The binder covers a patch of HPr, a phosphocarrier protein from Clostridia, made up of a strand near the N-terminus, a neighbouring strand, the end of a helix and nearby loops, including the C-terminal tail. The binder is a nanobody, and both chains are numbered sequentially, without an antibody numbering scheme. All structures and binding effects described here are computed, and would need confirming by experiment.

Target sequence: MVSEKVIVLNPTGLHARPAAQLIKTAAQFKSHIIISKDNQQGSAKSLIALLGLGIRQGTEITVMAEGPDEEDALSSLIELIRSGFGELKSY

Starting nanobody: QVQLVESGGGLVQAGGSLRLSCAASGFTFPINVMAWYRQAPGKEREWVAAIITDTGIAKYADSVKGRFTISRDNAKNTVYLQMNSLKPEDTAVYYCYVESRRTYWGQGTQVTVSA

Here is the predicted structure of the unmutated complex.
């Protein structure tokens, strides 16, 4: 099992569209993937679970992956979250 | 060894200004985000501002937009928070936060804004 913490910085947080993008990326991996906020957690492959966490701009979350591709899964999800789901402007 | 050294806190009158600094050292991996959080007595810690180091993009909580500015010294791993038009409700311990391969928290610096 591997895990990493990341701050969510896009304006809408893990709202419906960013959550759908996260699910699409997570679905490419065989590993079990969990998103945690404080004492709450949910599968990164479940839209209802992700929306239920109430993750918004400025929230620190933990991404955990366990399985045969756990390092690639973690790396890909962290990069997606850090990129801001296409909602961050370049300068 | 990773170290975060915060400074610049203190007592200031409402309407005044303070500049917080956080010097980050001992990192062997790139720093991706530098940020400030704050915690007032009896309240949960809340995010204030963040800067993404590779792009320079800054983001702010709604409560501080237009009053606070986060910036970074590119030659040093130092982040600043310029706090203008301070209000009593800005009174809190301000924590430096650094995201690299792991996340790191400073020990905090007290900011007190009197009426």
């Amino acid at each position: 099992m591997v895990s990493e913490k990341v701050i969510v910085l896009n304006p809408t947080g893990l709202h419906a569209r960013p959550a759908a993008q996260l699910i699409k990326t997570a679905a490419q991996f065989k590993s079990h993937i969990i998103i945690s906020k404080d004492n709450q957690q949910g599968s990164a492959k479940s839209l209802i679970a992700l929306l239920g966490l109430g993750i918004r701009q400025g929230t620190e979350i933990t991404v955990m992956a366990e399985g045969p591709d756990e390092e690639d899964a973690l790396s890909s999800l962290i990069e997606l979250i850090r990129s801001g789901f296409g909602e961050l402007k370049s300068y | 060894q990773v170290q975060l050294v915060e400074s610049g806190g203190g007592l200031v009158q409402a309407g005044g200004s303070l500049r917080l600094s956080c010097a980050a050292s001992g990192f062997t991996f790139p720093i991706n985000v530098m940020a400030w959080y704050r915690q007032a007595p009896g309240k949960e810690r809340e995010w204030v501002a963040a800067i993404i180091t590779d792009t320079g993009i800054a983001k702010y909580a709604d409560s501080v937009k237009g009053r606070f500015t986060i910036s970074r010294d590119n030659a040093k791993n130092t982040v600043y928070l310029q706090m203008n038009s301070l209000k009593p409700e800005d009174t809190a311990v301000y924590y430096c936060y650094v995201e690299s391969r792991r996340t790191y928290w400073g020990q905090g610096t007290q900011v007190t804004v009197s009426a």

At the outset, the nanobody's CDR3 lies along the target's strand from Lys5 to Ile7 and reaches Glu60 and Arg82. CDR1 also meets Arg82, CDR2 touches Leu9 and the tail, and framework residues Tyr37 and Trp47 lie against the region around target Gly58. Each round mutates the best design so far, called the parent, and is judged against it.

Round 1 makes N32H, and the variant's affinity is estimated to be higher than the parent's. Asn32 in CDR1 only rests against the target's Arg82, whereas histidine keeps that contact and adds a hydrogen bond. An uncharged imidazole can accept a hydrogen bond from arginine, which plausibly explains the gain. His32 is carried forward.

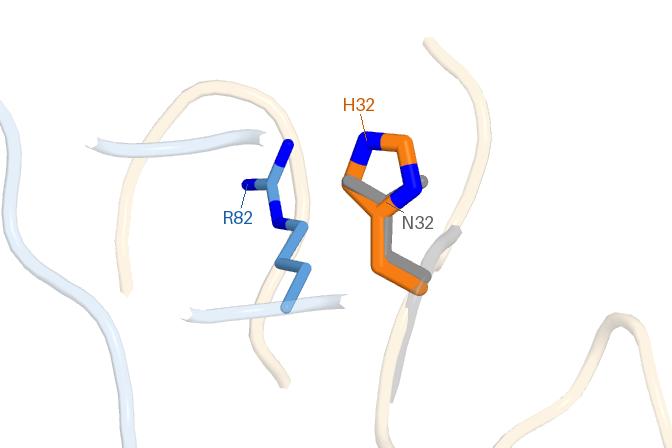
N32H beside target Arg82, with the old side chain in gray, the new one in orange and the target in blue. In every panel, a dashed line is a polar contact in that particular model; only those that persist from model to model count as bonds in the text.

Round 2 brings K59M/Y97L/R102N, and the predicted verdict is an improved binder. In CDR2, Lys59 touches the target's Leu88, while the uncharged methionine reaches both Leu88 and Leu9. In CDR3, Leu97 keeps the tyrosine's contact with target Ile7 but gives up its contacts with Glu60, which gains a hydrogen bond from the binder's Trp105. Arg102 has no lasting partner, but Asn102 hydrogen bonds to the backbone of target Lys5.

Nearby, the binder's Thr103 picks up target Val6, while its Tyr37 and Ile52 lose Ile7 and Leu9, respectively. Better hydrophobic cover and the new backbone bond could both help, but their shares cannot be separated. All three mutations enter the parent.

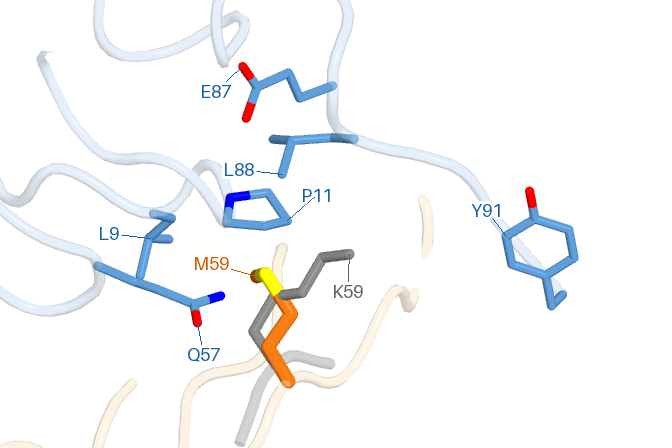
K59M among target Leu9, Pro11, Gln57, Glu87, Leu88 and Tyr91.

Round 3 tests T103D, and in comparison to the parent, the binder shows a large predicted loss of affinity. Thr103 in CDR3 lies against the target's Lys5 and Val6 and hydrogen bonds to Glu60. The variant cannot be placed reliably on the target, so its contacts are unknown. Aspartate probably suffers because it replaces a hydrogen bond donor with a negative charge next to a glutamate. Thr103 stays.

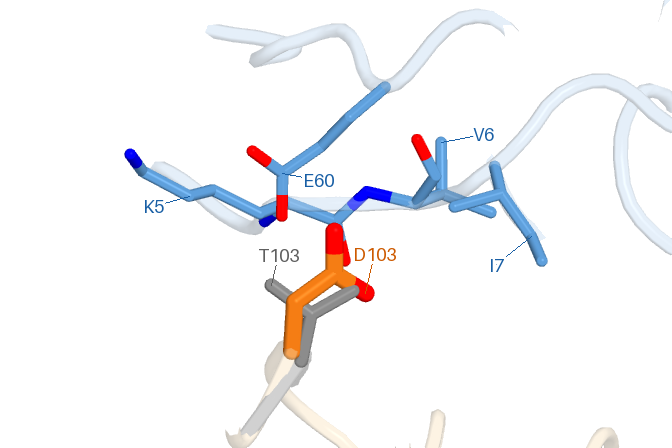
T103D, with the variant laid onto the parent's pose, near target Lys5, Val6, Ile7 and Glu60.

Round 4 introduces E99R/N102Y, and predicted binding is far down against the parent. Glu99 in CDR3 does three jobs: it contacts the target's Val6, hydrogen bonds to the backbone of Ile7 and forms a salt bridge with Arg82. Arginine here would face another positive charge, and tyrosine would replace the small amide that bonds to the Lys5 backbone. With no dependable model of the complex, either could be responsible. Neither is kept.

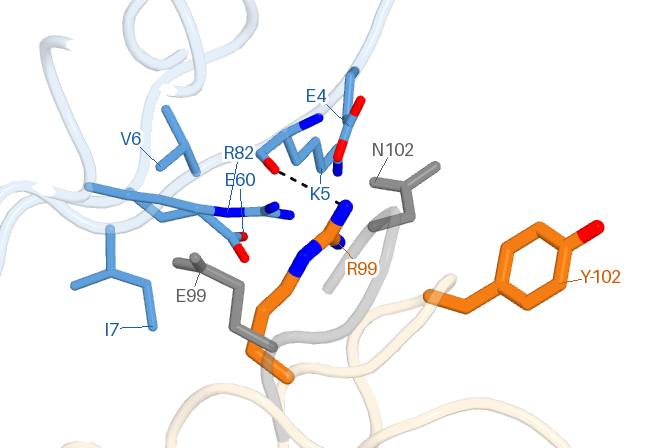
E99R/N102Y with target Glu4, Lys5, Val6, Ile7, Glu60 and Arg82.

If the binder takes on V33W/I57F/R101K, as in round 5, its engagement with the target will likely be severely impaired. Trp33 in CDR1 touches the target's Ile7 and Leu9, just as valine does. Ile57 in CDR2 sits against Leu88 and Ser90 of the tail, but phenylalanine only grazes Tyr91. Position 101 trades a faint contact with target Glu4 for a backbone hydrogen bond to Arg82.

The binder's His32, Trp47 and Glu99 also lose packing against Arg82, Leu9 and Val6, respectively. Such scattered losses suggest that the larger rings shift the whole interface. The parent is unchanged.

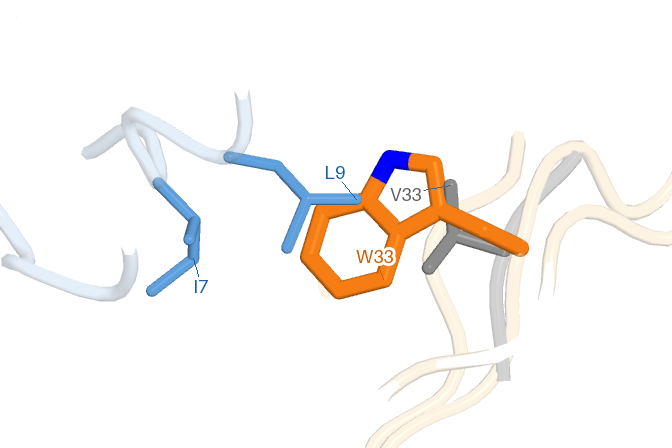
V33W near target Ile7 and Leu9, with the parent laid onto the variant's pose.

Round 6 makes N102V, and the variant's affinity is estimated to be far lower than the parent's. Valine's side chain cannot hydrogen bond, and the link to the target's Lys5 backbone dwindles to a light touch. The binder's Thr103 comes away from Lys5 and Val6, and its Val33 from Ile7, although Ile52 regains Leu9. This single change suggests that Asn102 helps hold CDR3 against the strand, and it is retained.

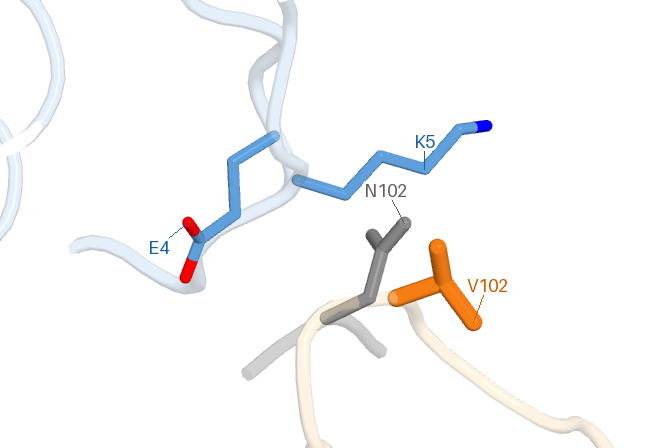
N102V beside target Glu4 and Lys5.

Round 7 brings F29G/D54S, and the predicted verdict is an improved binder. Neither position 29 in CDR1 nor position 54 in CDR2 has a persistent contact with the target, before or after. The one addition is a backbone hydrogen bond between the binder's Ser100 and target Arg82. The loops may settle differently, but the contacts do not reveal how either mutation helps. Both are carried forward.

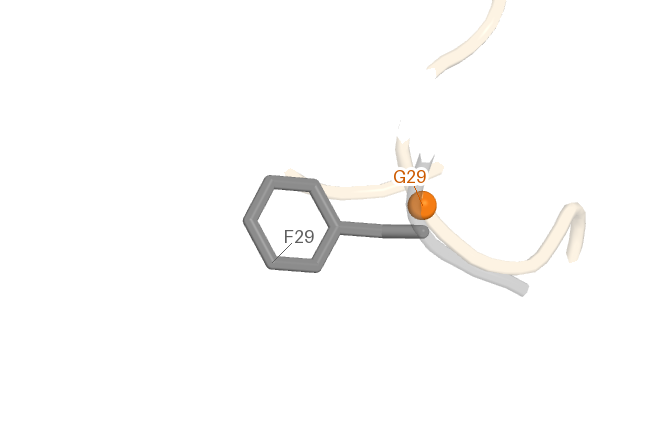
F29G, with no target residue close enough to be drawn.

Round 8 tests L97F/S100V/N102R, and relative to the parent, the binder shows a large predicted loss of affinity. All three positions are in CDR3, where Leu97 meets the target's Ile7, Ser100 has its backbone bond to Arg82, and Asn102 bonds to the Lys5 backbone. No convincing pose emerges for the variant. Losing the asparagine is a reasonable suspect after round 6, though the other two changes may contribute. The set is dropped.

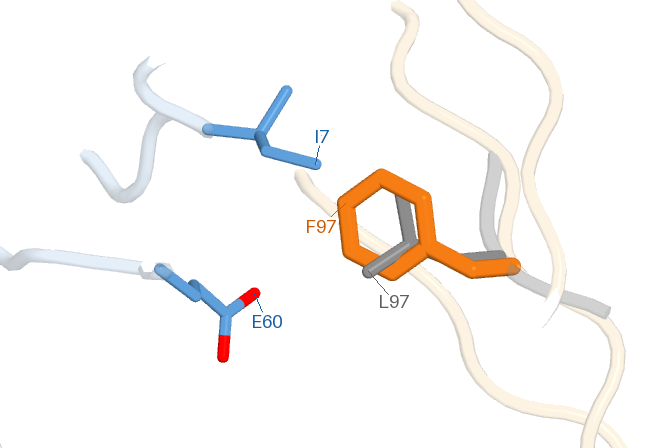
L97F next to target Ile7 and Glu60.

Round 9 introduces I52V/A58T/S100P, and predicted binding is up against the parent. In CDR2, Ile52 rests on the target's Leu88, whereas the shorter valine only brushes Leu88 and Leu9. Position 58 stays out of regular contact. Pro100 preserves the backbone bond to Arg82, and the binder's Arg101 now lies against target Glu4 and forms a salt bridge with it. Binder Ile57 gains contact with Leu88, while Ala50 loses Leu9.

Proline restricts the backbone and may hold CDR3 in a shape that presents Arg101 well, although this round does not isolate it. All three mutations join the parent.

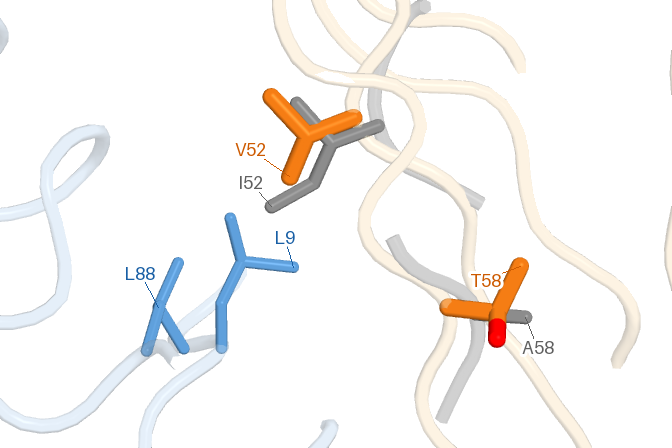
I52V/A58T with target Leu9 and Leu88.

If the binder takes on H32W/E99D/R101Y, as in round 10, its engagement with the target will likely be greatly weakened. In the parent, His32 and Glu99 both hold the target's Arg82, and Arg101 pairs with Glu4. The mutations enlarge the first side chain, shorten the second and remove the charge from the third. The resulting pose is too uncertain to show which matters most, and the parent stands.

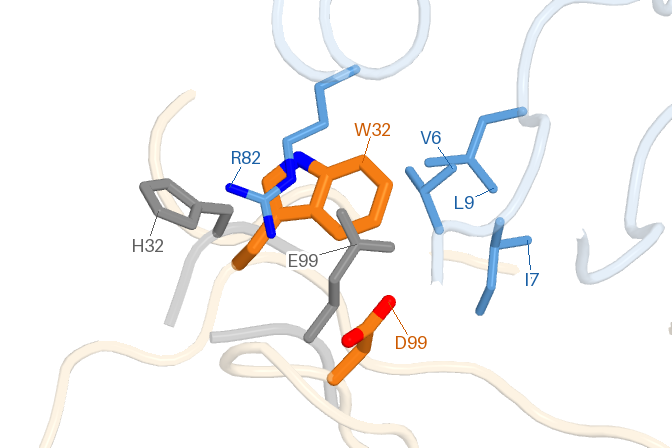
H32W/E99D with target Val6, Ile7, Leu9 and Arg82.

Round 11 makes I57F/L97F, and the variant's affinity is estimated to be far below the parent's. Ile57 now lies along the target's Leu88, Lys89 and Ser90, and Leu97 against Ile7. The variant yields no trustworthy pose. Both sites remain hydrophobic, so shape may be the difficulty. Bulk alone is an incomplete explanation at 97, since the starting design accommodates tyrosine there. Neither mutation is adopted.

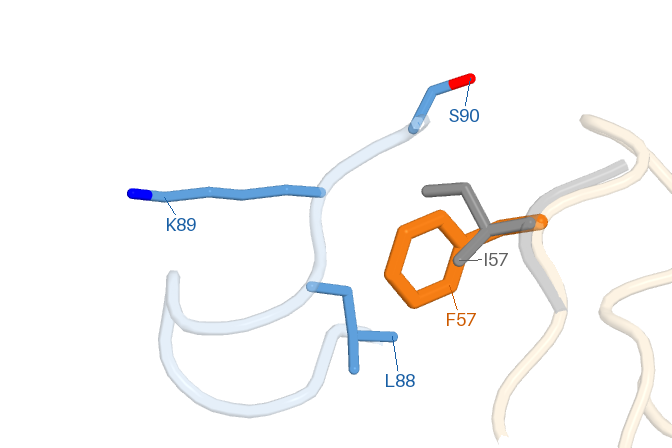
I57F, with the variant laid onto the parent's pose, beside target Leu88, Lys89 and Ser90.

Round 12 brings E99D alone, and the predicted verdict is a badly impaired binder. Aspartate keeps the salt bridge to the target's Arg82 but loses the Val6 contact and the hydrogen bond to the Ile7 backbone. Charge is apparently not enough: glutamate's extra methylene seems to let one side chain reach both helix and strand. Glu99 stays.

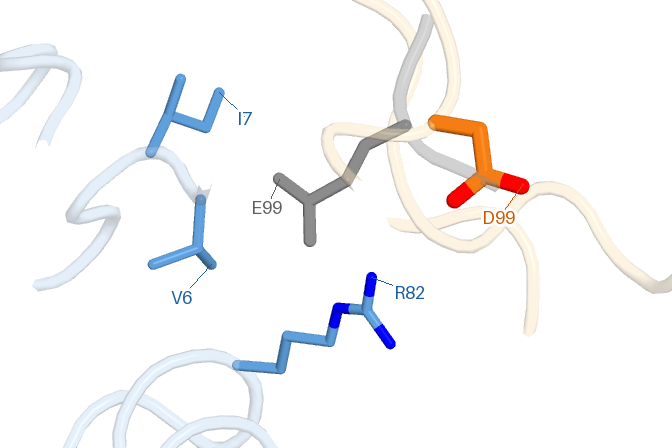
E99D among target Val6, Ile7 and Arg82.

Round 13 tests I57V/N102E, and compared with the parent, the binder shows a steep predicted loss of affinity. Valine is only one carbon smaller than isoleucine, yet it keeps no stable hold on the target's tail. Asn102, which by now contacts Glu4 as well as bonding to the Lys5 backbone, gives way to a glutamate that scarcely reaches either. Repulsion from Glu4 may add to the cost of the missing contacts. Both mutations are set aside.

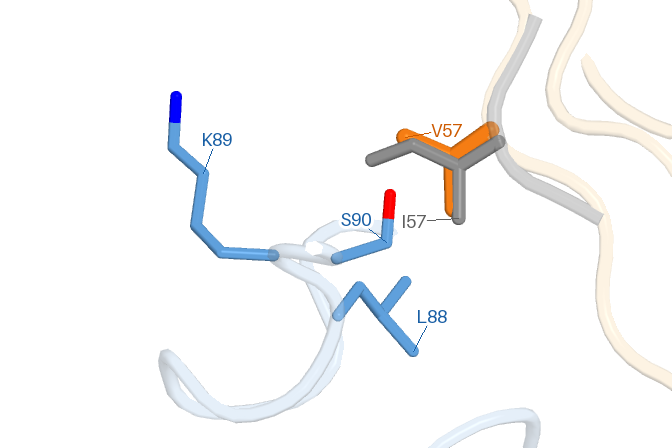
I57V near target Leu88, Lys89 and Ser90.

Round 14 introduces M59K/E99D/P100S, and predicted binding is down against the parent. Met59 lies on the target's Leu9, whereas lysine contacts Leu88 instead. Asp99 again keeps only its salt bridge, and Ser100 makes just a glancing contact with Arg82 in place of proline's backbone bond. The binder's Val33, Ile57 and Arg101 lose packing against Ile7, Ser90 and Glu4, respectively, while Ala50 regains Leu9.

The change at Arg101 fits the idea that proline helps position it. The contacts do not explain why this combination fares less badly than E99D alone. The parent is retained.

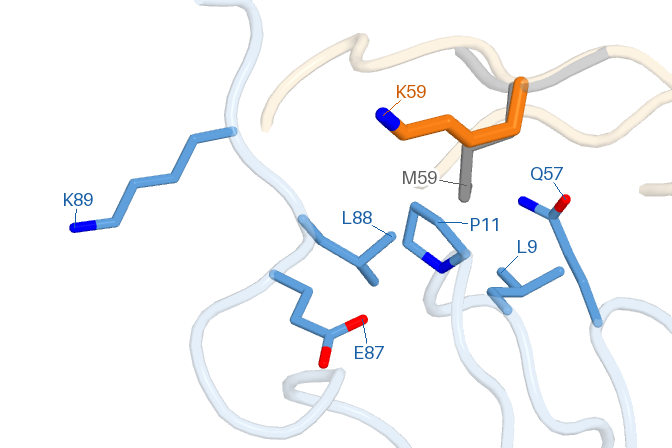
M59K among target Leu9, Pro11, Gln57, Glu87, Leu88 and Lys89.

If the binder takes on I57Y/N102E, as in round 15, its engagement with the target will likely be sharply reduced. Tyrosine replaces the isoleucine that follows the tail from Leu88 to Ser90, and glutamate again replaces the asparagine beside target Glu4 and Lys5. The modelling finds no settled arrangement. Poor fit at the tail and like charges at the strand are both plausible causes, and neither mutation is kept.

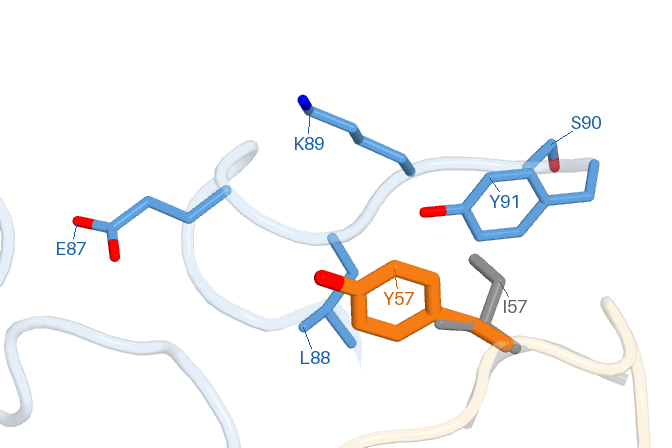
I57Y with target Glu87, Leu88, Lys89, Ser90 and Tyr91.

Round 16 makes E99Q/T103P, and the variant's affinity is estimated to be much lower than the parent's. Gln99 keeps the hydrogen bond to the target's Ile7 backbone and rests on that residue, but loses Val6 and the Arg82 salt bridge. Pro103 touches Lys5, Val6, Ile7 and Glu60, yet cannot donate threonine's hydrogen bond to Glu60. The binder's Val33 and Ile57 also lose Ile7 and Leu88, respectively. The added packing apparently fails to make up for these losses, and the parent stays.

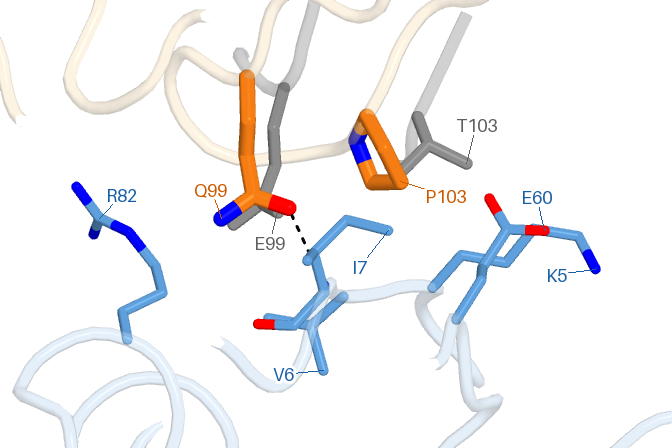
E99Q/T103P with target Lys5, Val6, Ile7, Glu60 and Arg82.

The best design overall is the one from round 9, carrying F29G/N32H/I52V/D54S/A58T/K59M/Y97L/S100P/R102N. It is predicted to bind far better than the starting nanobody, and its interface is modelled with confidence.

Final nanobody: QVQLVESGGGLVQAGGSLRLSCAASGFTGPIHVMAWYRQAPGKEREWVAAIVTSTGITMYADSVKGRFTISRDNAKNTVYLQMNSLKPEDTAVYYCLVEPRNTYWGQGTQVTVSA

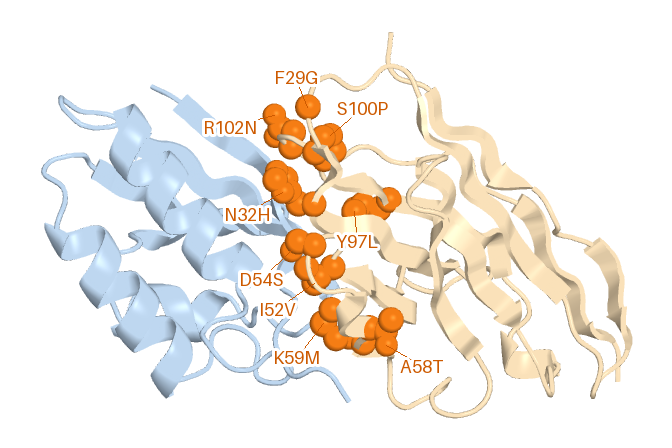
The whole final complex, with the target in pale blue, the binder in pale orange and the side chains that differ from the start as orange spheres.

For this target, the predictions favor a CDR3 that follows the N-terminal strand with well-matched polar groups. Single mutations give the clearest support to four binder residues: Glu99, with the length and charge to link the Ile7 backbone to Arg82; Asn102, a neutral amide for the Lys5 backbone; Thr103, a hydrogen bond donor for Glu60; and His32, another partner for Arg82. The favored design also has Pro100 bonding through its backbone to Arg82, a positive Arg101 facing Glu4, and Trp105 bonding to Glu60.

Around these, on evidence from combined mutations, the predictions favor moderately sized nonpolar side chains: binder Val33, Met59 and Leu97 over the target's Ile7 and Leu9, and Ile57 along the tail. Framework Tyr37 and Trp47, never varied, cover the area around target Gly58. The changes to avoid are shortening Glu99 or altering its charge, replacing Asn102 or Thr103, and placing acids beside target Glu4 or Glu60. Tryptophan at 33, phenylalanine at 97, and valine or an aromatic ring at 57 also deserve caution, since each appears only in variants predicted to bind much more weakly.